The binder covers a stretch of β-strands on a lipocalin family protein from Hymenobacter, along with neighboring loops and the edge of a short helix. It is a 63-residue minibinder that meets this surface with two helices and the loop between them.

Target sequence: MYRTRTQAILLSCLLLTTLLSSCDPSSCGCAPPPAPHVTAAQLLHKWQQSELQIGTPSVVVRDNDIKNRYAIEFRTDGTYTQTLLADNSTYTGTWMLMEPDNRMLHLTDQKGDIQEYTIISVSDQTLVYSRPNKAGQQEYYSFKLVY

Starting binder: VKKLTKAEREEIKAEHRRIGKEMFALLNEEGQLPEPTDEGYSPEARALKREVERLYYRLKYSQ

A model of the two together, with the target as the first chain:
């Protein structure tokens, strides 16, 4: 698990994502399009990791090949439960969405350590969030909805 | 930027967790989700969220 704190926020502002992308290249000083809003309600499901993508050129690992593969459930009371699929061990904490752009996800564990992710996309079926690793490479965590 | 000692850092983490629990309890009581904005929160819930954010930024810039 985890120990990427303040550097992760600075790195997650970098442009591997499309958060600031759609400026018309003509010579205007245009604002980028508004990032899609993520709402807390969109996360209120159980999600099972289906893919981990690391680095450039990227290495993609799927399903049971993912080391430390987990499920995570977000609840209305602001808690989460993360379950490691290999041994069903569970880890609990609290979650919140942060500005800017409603895309910063904070997971605060029982020790008070904060894991910071950028939500890349969320739909009725999929969730993707990312963070840099210790080597500065972006890791993308992709999840599918658990019914 | 002044670095925090390990003991100071642990104190701030404990306070962040304590105030965060208070904030979540109040939000749940008020029927609110932990949204990115605080529009629609009571003044008390907004103040708790602001304090959670302050403590988070203090931890972030102390490393």
């Amino acid at each position: 698990m985890y120990r990427t704190r303040t550097q992760a926020i600075l790195l997650s502002c970098l442009l591997l994502t499309t958060l600031l992308s759609s400026c018309d290249p003509s010579s205007c000083g245009c604002a980028p399009p508004p990032a899609p809003h993520v709402t807390a309600a969109q996360l209120l499901h159980k999600w099972q990791q289906s893919e981990l993508q690391i680095g450039t050129p990227s290495v993609v690992v799927r399903d049971n090949d993912i080391k430390n593969r987990y499920a995570i459930e977000f609840r209305t009371d602001g808690t989460y439960t993360q379950t490691l699929l290999a041994d069903n061990s569970t880890y609990t904490g609290t979650w919140m969405l942060m500005e800017p752009d409603n895309r910063m996800l904070h997971l605060t564990d029982q020790k008070g350590d904060i894991q910071e992710y950028t939500i890349i996309s969320v739909s009725d079926q999929t969730l993707v969030y990312s963070r840099p690793n210790k080597a500065g490479q972006q890791e993308y965590y992709s999840f599918k909805l658990v019914y | 930027v002044k670095k925090l000692t390990k003991a100071e850092r642990e104190e701030i983490k404990a306070e962040h967790r304590r105030i965060g629990k208070e904030m979540f309890a109040l939000l749940n009581e008020e029927g609110q989700l932990p949204e990115p904005t605080d529009e629609g929160y009571s003044p008390e819930a907004r103040a708790l969220k602001r304090e959670v954010e302050r403590l988070y930024y203090r931890l972030k810039y102390s490393q």

All structures here are computed, and each change in binding reflects how a prediction rates the variant's interface, with nothing measured. Each variant is compared with the parent sequence, the best design up to that point.

## V1M and E53Y

What happens with V1M at the binder's N-terminus and E53Y in helix 2? The pair is predicted to be helpful, and both mutations enter the parent sequence. Position 1 makes no lasting target contact either way. E53 lies against the target's M98, while Y53 also reaches M96. An aromatic ring plausibly suits these methionines better than a carboxylate, though neither mutation is tested alone.

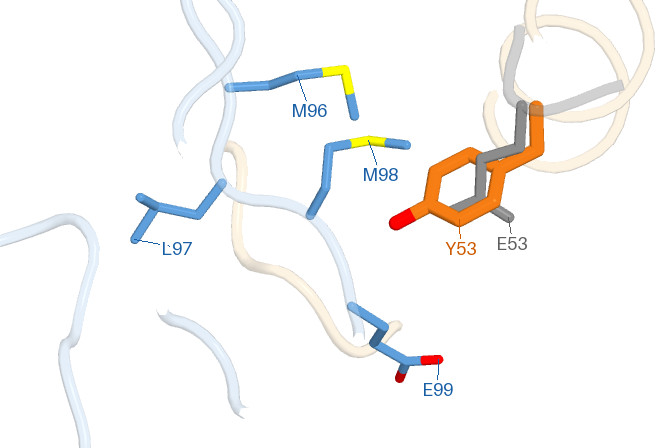
E53Y beside target M96 and M98, with the old side chain in gray, the new one in orange and target residues in blue. Throughout, dashed lines are the polar contacts of just the one model drawn; a bond that most other predictions lack is treated as absent in the text.

## K13R

Can arginine stand in for lysine in helix 1? K13R ranks worse. K13 forms a salt bridge with the target's D113, rests against G112 and hydrogen-bonds to the backbone of K111. Arginine keeps only the salt bridge, suggesting that shape matters here as well as charge.

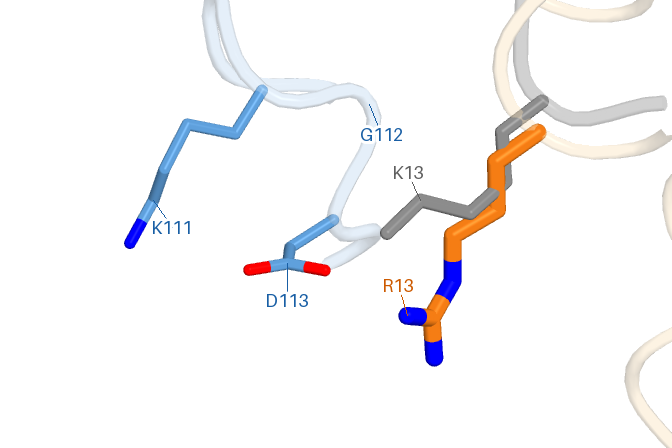
K13R with target K111, G112 and D113.

## L33G and P36A

How does the binder's loop respond to L33G with P36A? The combination is expected to hurt. In the parent sequence, L33 nestles among the target's A40, A41, L44 and T76, and P36 lies against L97, M98 and N102. The variant cannot be placed reliably on the target. Both mutations remove nonpolar surface and may loosen the loop, but their effects cannot be separated.

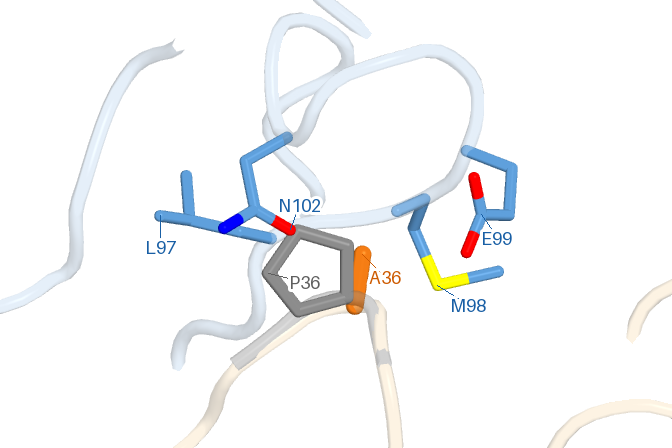
P36A near target L97, M98, E99 and N102.

## L33G and E35Y

What if L33G is paired with E35Y instead? This variant also ranks worse, and its position on the target is uncertain. It gives up the leucine and replaces a loop glutamate that touches the target's A40 and hydrogen-bonds to its backbone. Either change could be responsible.

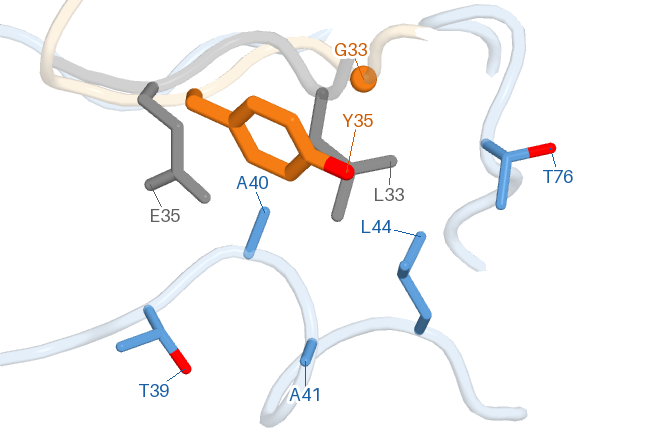
E35Y and L33G near target A40, A41, L44 and T76.

## T37N

What does T37N do farther along the loop? It ranks far better and is carried forward. T37 only grazes the target's E99 and N102, N37 has no consistent contact, and the binder's E35 loses its hydrogen bond to the backbone of target A40. These contacts do not explain the gain, although asparagine might favor a useful loop shape.

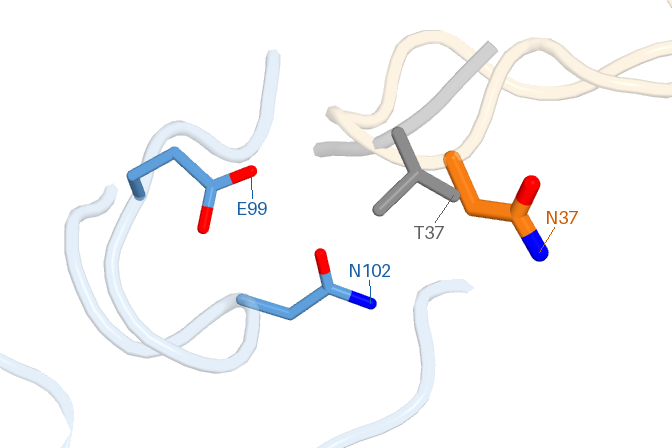
T37N near target E99 and N102.

## F24W

How does a larger ring fare in helix 1? F24W is predicted to be very harmful. F24 lies across the target's G78, T94 and W95. Tryptophan still meets G78 and T94, but trades side-chain packing against W95 for a hydrogen bond to its backbone. The bulkier ring may fit this spot poorly despite the new bond.

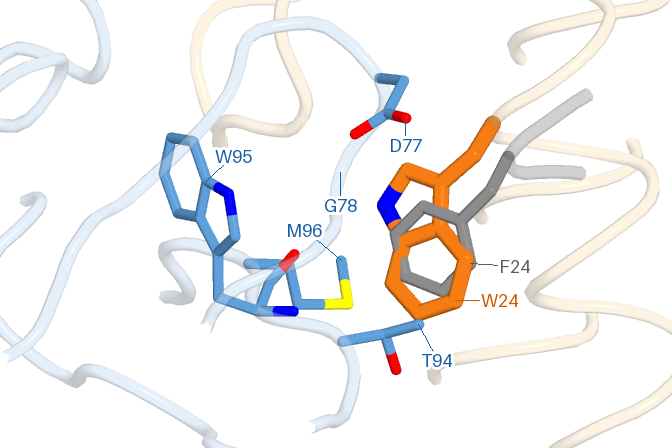
F24W with target G78, T94 and W95.

## K13M and Q32N

What follows from K13M in helix 1 with Q32N in the loop? Together they are expected to hurt. Methionine touches the target's D113 but cannot form lysine's salt bridge, and the contact with G112 goes too. Position 32 only brushes target T76 with either amide. Losing the charge is the likelier cause, though the pairing leaves that open.

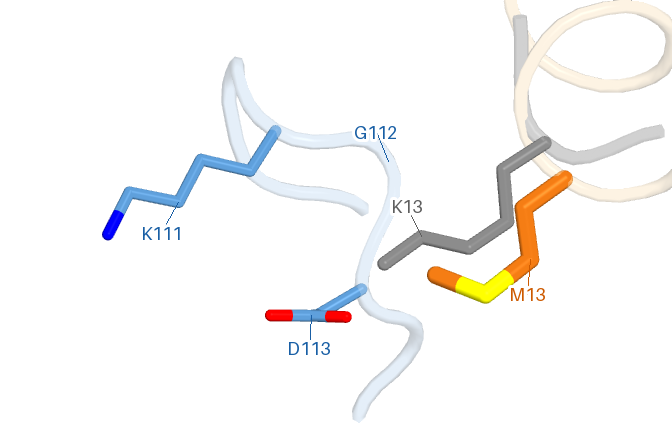
K13M with target K111, G112 and D113.

## E35F

Can phenylalanine replace the loop's glutamate? E35F ranks far worse. In the current parent sequence, E35 rests against the target's A40 and hydrogen-bonds to N102. A phenyl ring cannot make that bond, and no dependable binding arrangement emerges. Together with the E35Y variant, this suggests that aromatic bulk is a poor fit here.

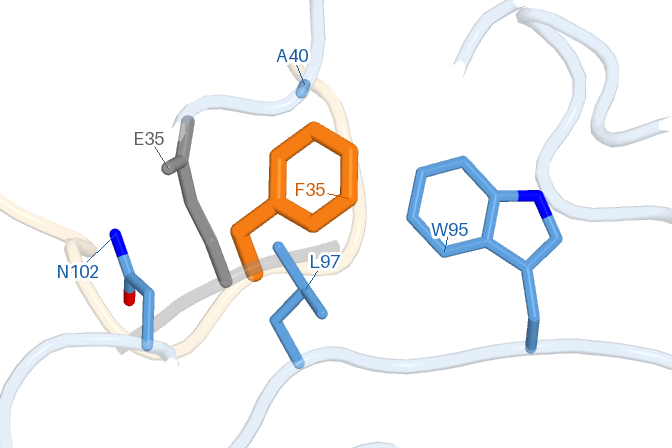
E35F near target A40, W95, L97 and N102.

## P36I

What about isoleucine in place of the neighboring proline? P36I is predicted to be harmless but brings no gain, so P36 stays. Proline touches the target's L97, M98, E99 and N102. Isoleucine exchanges L97 for D101, and its backbone hydrogen-bonds to N102. Another nonpolar side chain can apparently cover much the same surface.

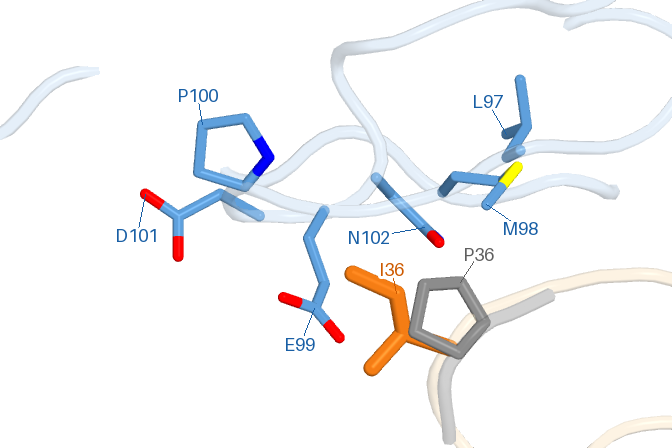
P36I with target L97, M98, E99, D101 and N102.

## K13Y

How does tyrosine do at binder position 13? K13Y is expected to hurt badly. The salt bridge to the target's D113 disappears, and the ring scarcely reaches G112. In helix 2, Y56 also loses its packing against target E116. An uncharged, rigid ring seems a poor substitute for lysine's flexible, charged arm.

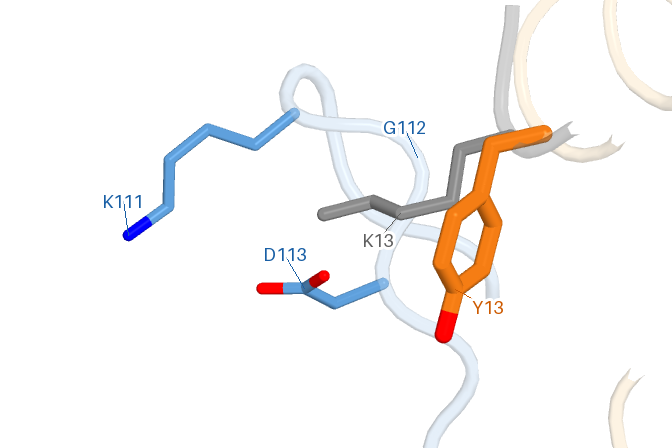
K13Y with target K111, G112 and D113.

## Y56D

What happens when Y56D puts an acid in helix 2? The variant ranks about the same, and Y56 stays. Tyrosine spans the target's M98, H106, I114 and E116, hydrogen-bonding to E116. Aspartate touches and hydrogen-bonds to H106, but sits near the like charge of E116. The new bond may offset some losses, yet the contacts do not fully explain this tolerance.

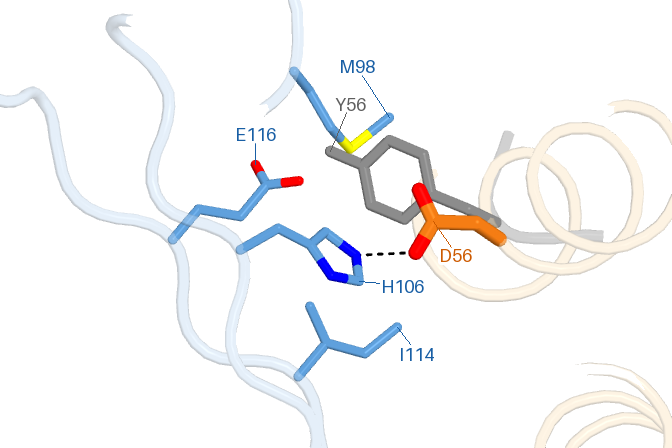
Y56D with target M98, H106, I114 and E116.

## K13H and L33F

How do K13H and L33F work together? The pair is predicted to be very harmful, and the binder has no reliable placement. Histidine is shorter than lysine and mostly neutral, so it is unlikely to preserve the salt bridge to target D113. Phenylalanine adds bulk beside target A40, A41, L44 and T76. Neither can be blamed alone.

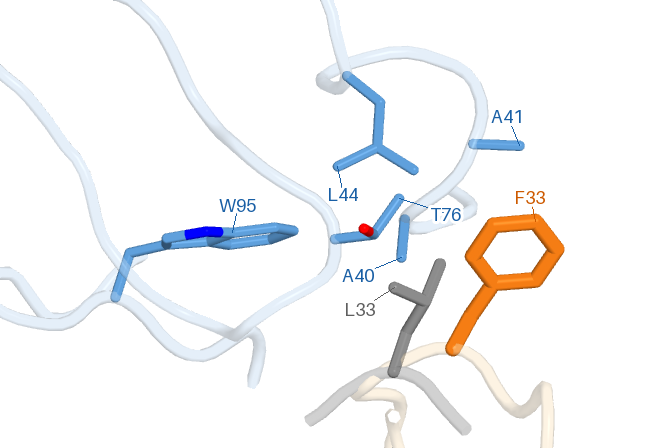
L33F near target A40, A41, L44 and T76.

## F24S and P34W

What comes of F24S in helix 1 with P34W in the loop? This variant ranks worse. Serine only skims the target's D77, G78 and T94, where phenylalanine made firmer contact with G78, T94 and W95. W34 keeps proline's contact with target M96 and its backbone hydrogen bond to L97, but loses W95. The whole binder also shifts, so the cost cannot be assigned to one mutation.

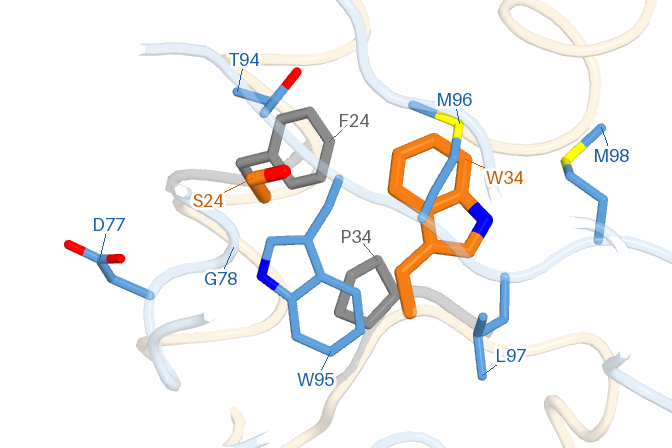
P34W and F24S with target G78, T94, W95, M96 and L97.

## L33Q

Can polar glutamine take the place of the loop's leucine? L33Q ranks far worse. Of leucine's target partners, only A40 remains, with A41, L44 and T76 lost. The binder's E35 also loses contact with A40. An amide probably cannot provide the nonpolar surface this patch favors.

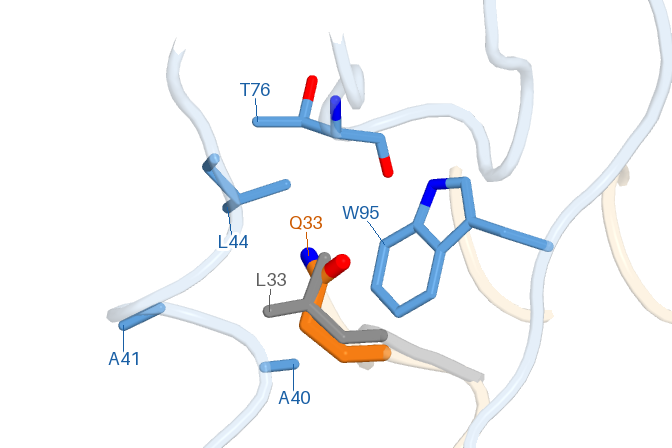
L33Q with target A40, A41, L44 and T76.

## L33Y

And tyrosine at the same position? L33Y is predicted to be harmless, with no advantage, so L33 stays. The ring keeps leucine's contacts with target A40, L44 and T76, losing A41. Covering most of the patch appears to be enough. This also cautions against blaming ring size for the result of K13H with L33F.

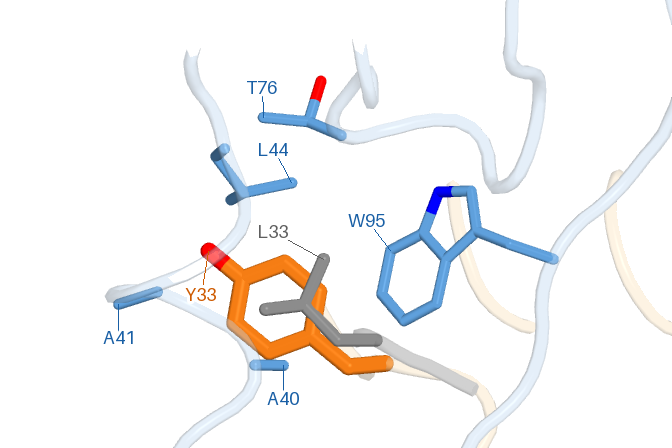
L33Y with target A40, A41, L44 and T76.

## Q32H

Does Q32H change anything in the loop? It ranks level with the parent sequence and is not kept. Glutamine and histidine both make only glancing contact with the target's T76, so this side chain probably contributes little.

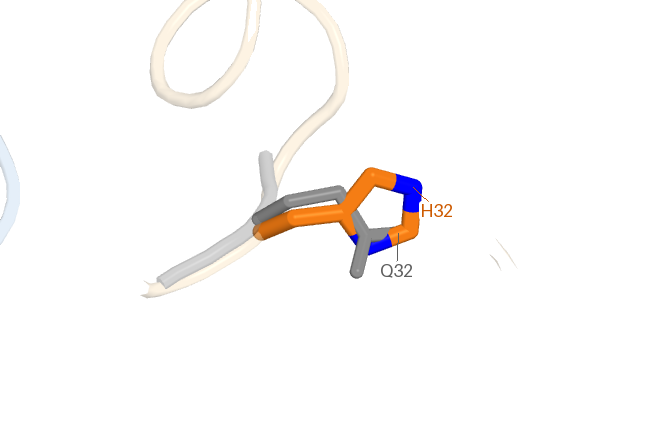
Q32H, with no target residue close enough to be drawn.

## F24N

What does asparagine do at binder position 24? F24N is expected to help and joins the parent sequence. The ring's contacts with target G78, T94 and W95 give way to a hydrogen bond with the backbone of G78. The binder's R17 moves from target K111 to Q110, and K13 loses contact with G112. A compact amide may suit the exposed backbone at G78, a bond that neither tryptophan nor serine makes.

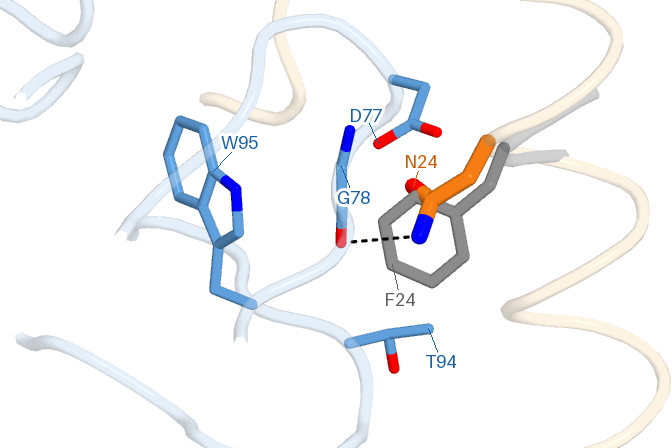
F24N with target D77, G78, T94 and W95.

## The resulting design

The best design carries V1M, F24N, T37N and E53Y. It ranks far better than the starting binder, and its interface is predicted with confidence.

Final binder: MKKLTKAEREEIKAEHRRIGKEMNALLNEEGQLPEPNDEGYSPEARALKREVYRLYYRLKYSQ

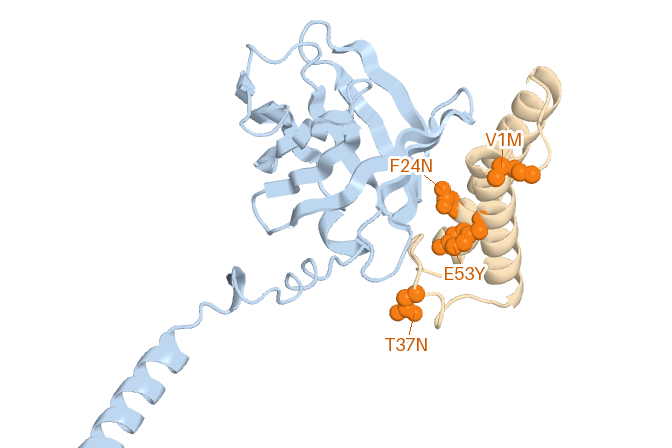
The whole final complex, with the target in pale blue, the binder in pale orange and side chains that differ from the start as orange spheres.

## What this target wants

In helix 1, the predictions favor lysine at position 13, paired with target D113, and asparagine at 24, bonded to the backbone of target G78. The binder's H16 and R17 add contacts with target I114 and Q110, though neither is varied.

In the loop, they favor leucine or tyrosine at 33 to cover target A40, L44 and T76, and glutamate at 35 to hydrogen-bond with target N102. The binder's P34 makes a backbone bond to target L97, position 36 accepts proline or isoleucine, and N37 is preferred for reasons the contacts leave unclear.

In helix 2, the favored design sets V52 and Y53 against target M96, with Y53 also reaching M98. Y56 makes broad contact, but aspartate ranks about as well there.

The predictions argue against replacing K13, even with arginine, and against tryptophan at 24, glutamine at 33 and phenylalanine at 35. Glycine at 33 also looks risky, although it appears only alongside other mutations.